The target is bacterial D,D-heptose 1,7-bisphosphate phosphatase.

Target sequence: MIQKPKPAAFLDRDGILNHDHGYVHRHEDIVWVDGAKDAVRLLVETGHRIFVVTNQAGIARGLYDEAQLRALHAWMGAEIAAAGGRIDAFYHCPHHPDAGESPYTRECQCRKPAPGMLRAAIAAYPIDTARSFLVGDRETDIQAARAAGVRGHLFAGGDLHAFVARILARNASGAACQSPARG

Starting nanobody, numbered sequentially rather than by an antibody scheme: EVQLLESGGGEVQPGGSLRLSCAASGSISSIDPMSWYRQAPGKQREWVSTITEGGIAAYAESVKGRFTISRDNAKNTLYLQMSSLRAEDTAVYYCARQRTTGSVISWADPYWGQGTLVTVKP

Structure prediction before any mutation:
């Protein structure tokens, strides 16, 4: 059965879901941005697919590895579930062009501002890109969104739930029937 | 192909305890997060708890301090120790296993068990 495409929200991790303290890779180091879990819940309730797209150059720099990042993202997903939300998938880029003699030192198409992580999600899931958007805190996030054909929104701090609610209000069709919230 | 089989449900008095088990078979990955969900009559399925491959656990607020999730990777078995049970804990409890491909964890389409019924008498 072919599922109809849904709008997607692409979220950066550091600076969007959690505060960026540099190479955050352990669950005990996570400080959630105000309203972050509520924002994800709102996106679920309004019928979006939700993806995290994050540059994780700490892997290329040898500060943590893929298994440690996987454990962190599993924990973050569980915390979001506890708040009534869901992340459909976490995408990361472990590469950096200037990380020395690391197997992750290279140019790539997944490191933002390149759009590879967004394109991977769009290829893997039925996504209505015209109704989709990205929330990021850096220009490189906005550039990645533009390159993937997705509208970008720059978050400058404050309550993420309020920020996402404003995006959704601007994007809403006045003629559309309300969809029931997914529990 | 992955199969999950829950067991350990039953009737219990308020304040009582039960231990649920979920045995996994088939092509499973030890790195997958594993979870318990529950569905009370007339309600939507709700998340209860998740444990990572390394044993880091998270709990829904309604069960925190009363339920303990654990896993035995050698036996491919997930457990939920439930104590101080209340009438509102009555539900069918489902084991779920998140799919991991490389470092991508998908929460959208887990493997599900068939469920085991827990009844806490009023």
């Amino acid at each position: 059965m072919i599922q109809k495409p849904k709008p997607a929200a692409f979220l950066d991790r550091d600076g969007i879901l959690n505060h960026d303290h540099g190479y955050v890779h352990r669950h005990e180091d996570i400080v959630w941005v105000d309203g972050a879990k509520d924002a994800v819940r709102l996106l679920v309730e309004t019928g979006h697919r939700i993806f995290v797209v994050t540059n994780q150059a700490g892997i290329a720099r040898g500060l943590y590895d893929e298994a440690q990042l996987r454990a962190l993202h599993a924990w973050m997903g569980a915390e979001i579930a506890a708040a009534g939300g869901r992340i459909d998938a976490f995408y990361h880029c472990p590469h950096h062009p200037d990380a020395g003699e690391s197997p992750y030192t290279r140019e790539c198409q997944c490191r933002k501002p390149a759009p590879g992580m967004l394109r991977a999600a769009i290829a893997a899931y039925p996504i209505d890109t015209a109704r989709s958007f990205l929330v990021g805190d850096r220009e490189t996030d906005i550039q990645a969104a533009r390159a993937a054909g997705v509208r970008g929104h720059l978050f400058a701090g404050g309550d993420l739930h309020a920020f996402v609610a404003r995006i959704l209000a601007r994007n809403a069709s006045g003629a559309a029937c309300q969809s029931p919230a997914r529990g | 192909e992955v199969q999950l089989l829950e067991s350990g449900g039953g009737e219990v008095q308020p304040g009582g305890s039960l231990r649920l088990s979920c045995a996994a078979s088939g092509s499973i990955s030890s790195i997958d997060p594993m979870s318990w969900y529950r569905q009370a009559p007339g309600k939507q399925r709700e998340w209860v708890s998740t444990i990572t491959e390394g044993g880091i656990a998270a709990y829904a607020e309604s069960v925190k301090g009363r339920f303990t999730i654990s896993r035995d990777n050698a036996k491919n078995t997930l457990y939920l120790q439930m104590s101080s049970l209340r009438a509102e804990d009555t539900a069918v409890y489902y084991c779920a296993r998140q799919r991991t491909t490389g470092s991508v964890i998908s929460w959208a389409d887990p493997y599900w068990g068939q469920g085991t019924l827990v009844t806490v008498k009023p």

Every structure and binding outcome here is computed rather than measured.

The first design makes the substitution S103Y in the binder's CDR3 loop, which likely makes it a tighter binder than the starting nanobody. With serine, the binder has no reliably predicted position on the target. Y103 lies against target E66, H92, P94 and H95, hydrogen bonds to H95, and bonds through its backbone to H92. The large ring may give the loop an anchor that serine cannot. This design becomes the baseline, the best so far, on which further substitutions are made.

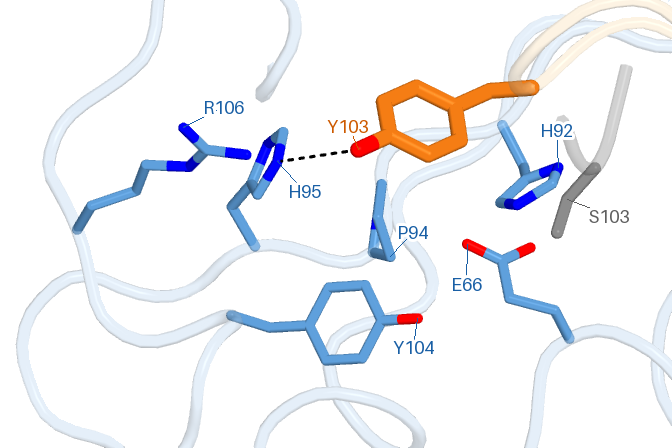
S103Y near target E66, H92, P94 and H95, with the old binder overlaid on the new pose, the old side chain gray, the new one orange and target residues blue. Throughout, dashed lines are the polar contacts of just the one model drawn; the discussion ignores those that don't recur across predictions.

The predicted effect of I105W, also in CDR3, is to weaken binding greatly. Binder I105 rests against target R70 and forms a backbone hydrogen bond with target F90. With tryptophan, the binder can no longer be placed with confidence, perhaps because the bulky ring does not fit where the two backbones meet. The baseline stands.

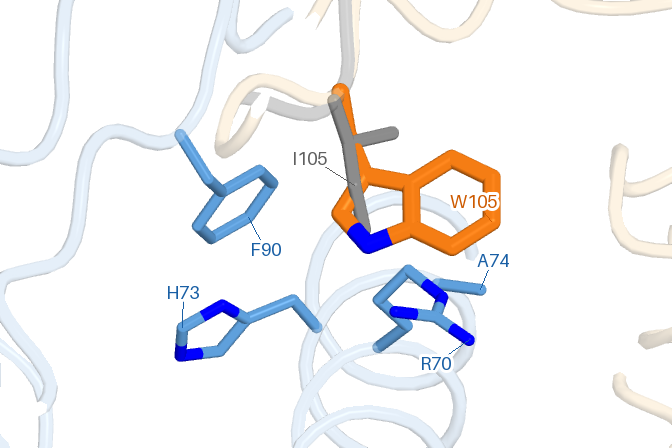
Binder I105W beside target R70, H73, A74 and F90.

For T50V in CDR2 with V104Y in CDR3, the short answer is likely much worse binding. In the baseline, binder T50 touches target A78, and binder V104 touches target Y91. The variant yields no dependable pose, so its contacts cannot show whether the lost hydroxyl or the added ring is responsible. Neither substitution is kept.

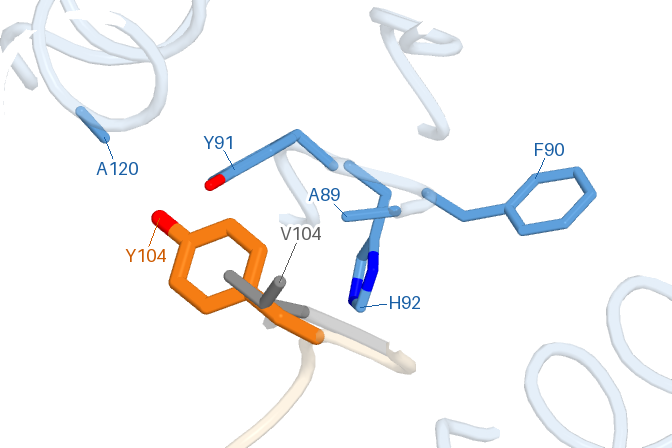
Binder V104Y with target A89, F90, Y91, H92 and A120.

In the design combining A58I in CDR2 with I105L in CDR3, the modelled interaction is greatly strengthened. Binder position 58 trades target A78 for W75, whose broad ring suits a larger aliphatic side chain. Binder position 105 leaves target R70 to settle against H73, A74 and F90, keeping its backbone bond to F90. Binder W107 and A108 also gain contacts with target A78 and R86, respectively, while binder I56 leaves target W75. Better nonpolar packing is a plausible cause, though the credit cannot be divided. Both substitutions enter the baseline.

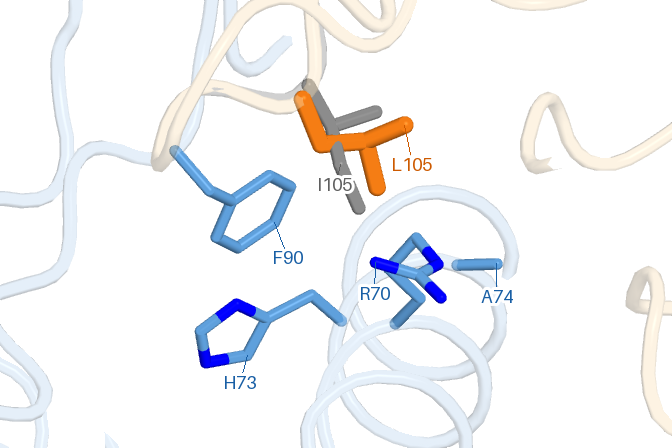
Binder I105L among target R70, H73, A74 and F90.

G54K in CDR2, together with T101R in CDR3, seems to help predicted binding a great deal. Binder G54 has no stable partner, whereas K54 forms a salt bridge with target D65 and lies against A67. Binder T50 and I58 gain contact with target A74, and binder I56 with target A67. Binder position 101 makes no lasting contact before or after, so the new charge pair is the likelier explanation, although it is not tested alone. Both substitutions are carried forward.

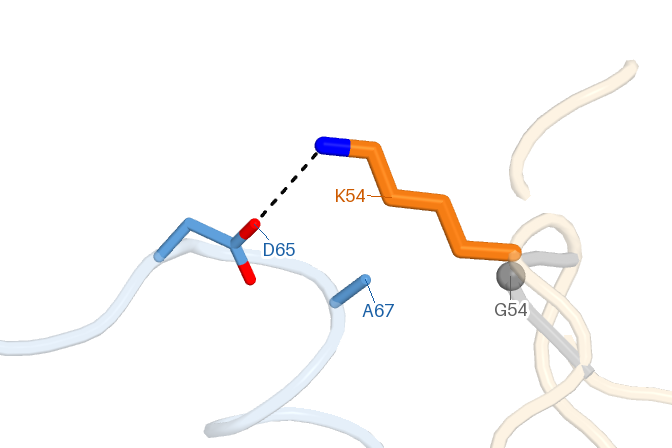
Binder G54K with target D65 and A67.

According to the prediction, the design with E53Q in CDR2 and W107V in CDR3 binds far worse than the baseline. Binder E53 forms a salt bridge with target R70, which neutral glutamine cannot replace. Binder W107 spreads across target A74, G77, A78 and F90, while valine lies against only I87 and F90, though the backbone bond to target D88 survives. Either loss could matter, and a new salt bridge from binder D32 to target R70 does not compensate. The baseline is unchanged.

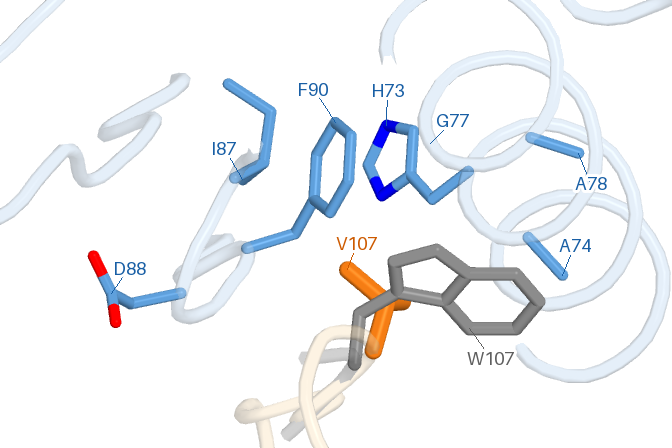
Binder W107V near target A74, G77, A78, I87, D88 and F90.

K54L with I58V, both in CDR2, likely makes the nanobody a looser binder than the baseline. Leucine gives up the salt bridge to target D65 and touches A71 instead. Valine keeps target W75 but exchanges A74 for A78 and E79. Binder framework residue W47 now reaches target A81 and A82, suggesting a shift along the helix. The pair is set aside.

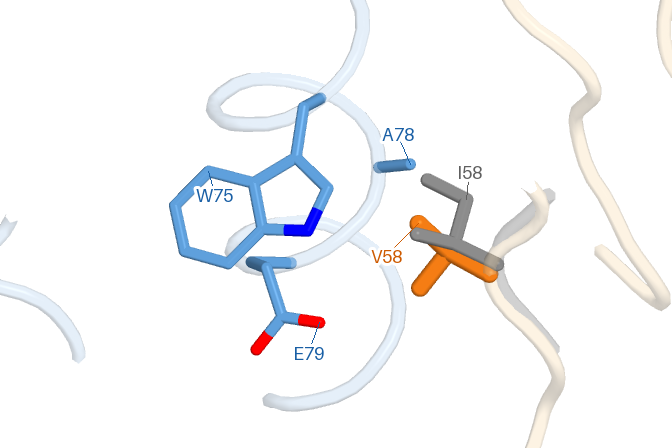
Binder I58V with target W75, A78 and E79, the old binder overlaid on the new pose.

What Y103K does to predicted binding is weaken it sharply. The tyrosine's packing and hydrogen bonds around target H92, P94 and H95 disappear, and lysine only grazes target E66. Even the salt bridge between binder K54 and target D65 is lost, which suggests that position 103 helps seat CDR2 as well. The baseline keeps Y103.

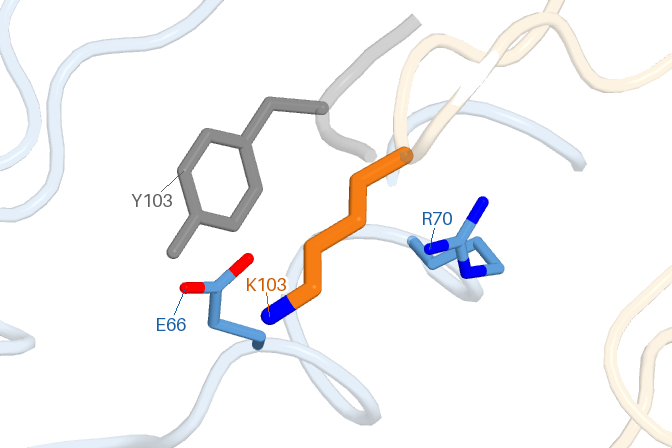
Binder Y103K with target E66 and R70, the old binder overlaid on the new pose.

In brief, S106V with W107R in CDR3 is expected to give much worse binding. Binder position 106 only brushes target D88, A89 and Y125 with either side chain. Binder R107 gains a salt bridge to target D88, but abandons the tryptophan's nonpolar patch and brings its positive charge close to target R86. Lost packing and repulsion may outweigh the new charge pair. Both substitutions are dropped.

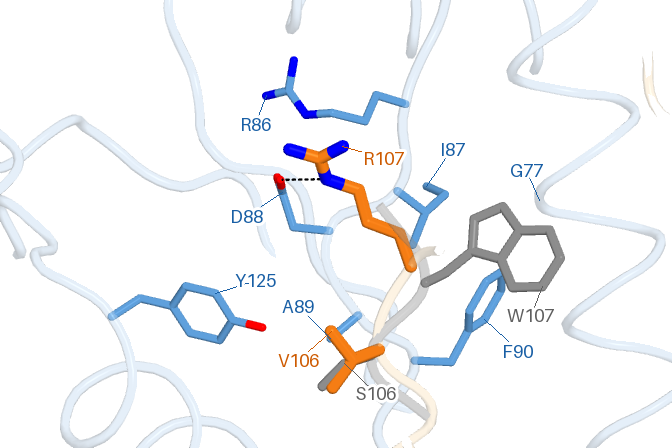
Binder W107R and S106V near target R86, I87, D88, A89, F90 and Y125.

In the I58A design, the computed interaction is greatly weakened. Binder I58 sits against target A74 and W75, whereas alanine scarcely reaches H27 and W75. Binder A108 also loses its backbone bond to target I87. This reversion isolates one half of an earlier pair and indicates that isoleucine matters in the present baseline, probably through its reach. I58 stays.

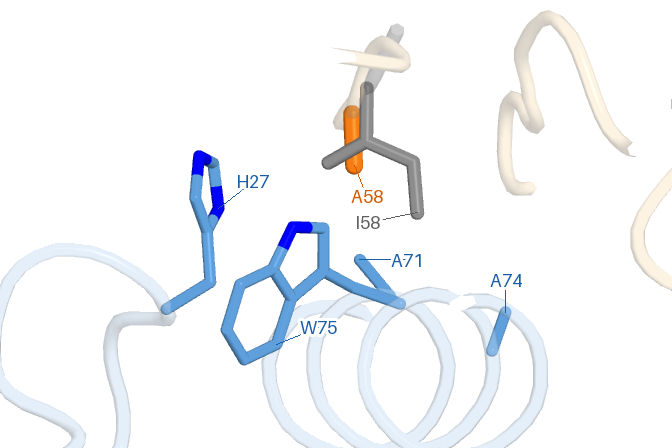
Binder I58A with target H27, A71, A74 and W75.

Y103F with A108T in CDR3 appears to hurt predicted binding badly. Phenylalanine preserves the tyrosine's packing and backbone bonds but, lacking the hydroxyl, loses the hydrogen bond to target H95. Threonine still touches target R86 and D88 and hydrogen bonds to D88, yet loses the alanine's backbone pairing with I87 and D88. Both modest changes thus remove hydrogen bonds, and their costs cannot be separated. Neither is adopted.

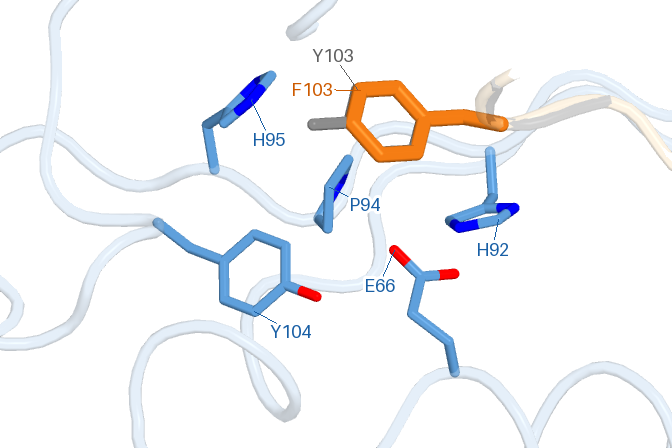
Binder Y103F beside target E66, H92, P94 and H95.

The prediction has the design with E53D and I58A binding far worse than the baseline. Aspartate keeps the charge but loses the salt bridge to target R70, possibly because it is shorter. Binder A58 only skims target A78 and E79, and binder K54 parts from target D65. Since I58A is already very costly alone, the contribution of E53D remains uncertain. The baseline holds.

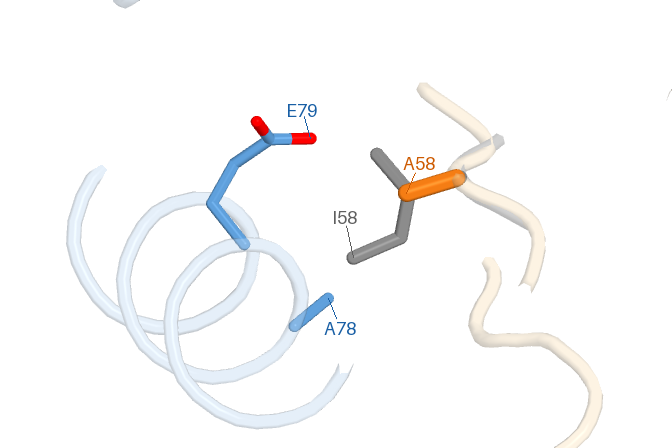
Binder I58A with target A78 and E79, the old binder overlaid on the new pose.

Y103V likely makes the nanobody a much looser binder. Valine retains the backbone bonds to target H92 and still meets H92 and P94, but no longer reaches E66 or H95. Binder T50 and I58 also lose target A74. Backbone pairing seems insufficient here without a side chain that spans the site, and the tyrosine is retained.

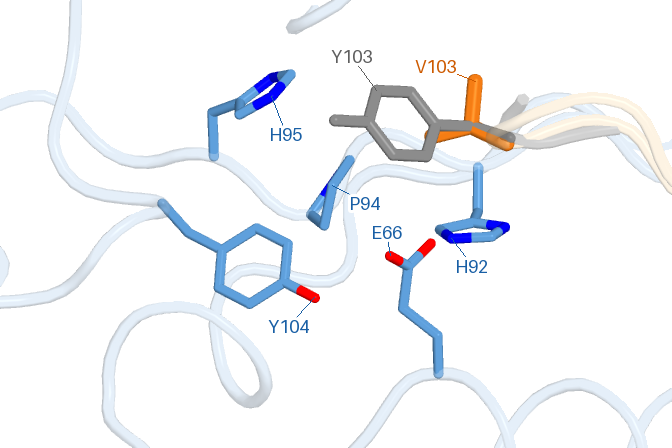
Binder Y103V with target E66, H92, P94 and H95.

The expected effect of I56L in CDR2 with V104Y in CDR3 is to weaken binding severely. Binder I56 covers target A67, Q68 and A71, whereas leucine meets only Q68. The new tyrosine keeps the valine's contact with target Y91 and adds C110, A120 and a backbone bond to H92. However, binder L105 loses its packing against target F90, and binder A108 its backbone bond to target I87. Local gains may come at the neighbours' expense, though either substitution could be at fault. Both are discarded.

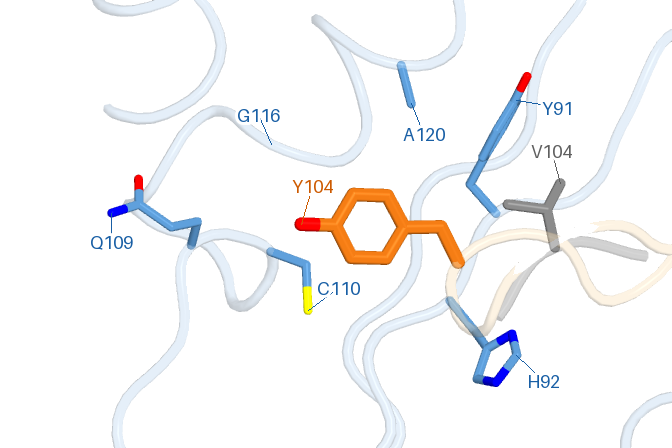
Binder V104Y near target Y91, H92, C110 and A120, the old binder overlaid on the new pose.

The short version for Y103R with W107L is likely worse binding. Arginine retains target H92, P94 and H95 as neighbours but loses E66 and the hydrogen bond to H95. Leucine keeps target F90 and the backbone bond to D88 but gives up A74, G77 and A78. Partial preservation of both sites may limit the damage, although the contacts do not explain why arginine holds its place when lysine does not. The baseline remains.

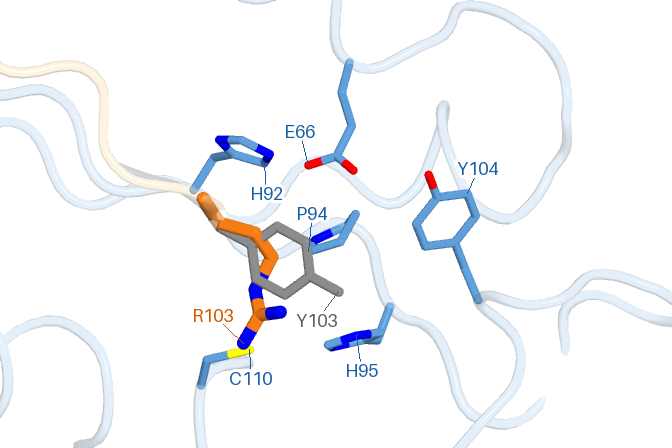
Binder Y103R among target E66, H92, P94 and H95.

The best design overall carries G54K, A58I, T101R, S103Y and I105L. It has a confidently modelled interface and is predicted to bind far better than the starting nanobody.

Final sequence: EVQLLESGGGEVQPGGSLRLSCAASGSISSIDPMSWYRQAPGKQREWVSTITEKGIAIYAESVKGRFTISRDNAKNTLYLQMSSLRAEDTAVYYCARQRTRGYVLSWADPYWGQGTLVTVKP

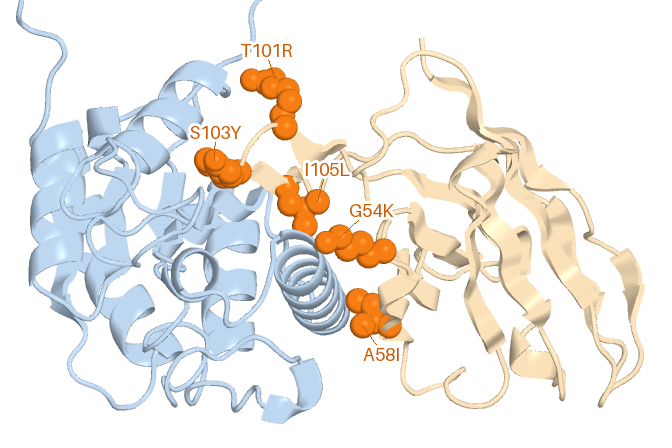
The final complex, with the target pale blue, the binder pale orange and side chains that differ from the start as orange spheres.

Against this target, the predictions favor a CDR3 that pairs backbone to backbone with the stretch from target I87 to H92, using binder positions 103, 105, 107 and 108. Tyrosine does best at 103, offering both a ring and a hydrogen bond to target H95. The preferred combination also has leucine at 105 against target H73 and F90, tryptophan at 107 across the helix surface, and a small alanine at 108.

In CDR2, they favor isoleucine at 58 against target A74 and W75, and isoleucine at 56 along the same helix. Binder E53 and K54 supply charges opposite to target R70 and D65, respectively. Support is firmest for binder Y103 and I58, which are tested singly, while the other preferences rest on paired substitutions. The predictions argue against tryptophan at binder position 105, smaller side chains at 58 or 103 and, less certainly, tyrosine at 104 or replacement of W107. New contacts tend not to pay when they displace established packing or backbone hydrogen bonds.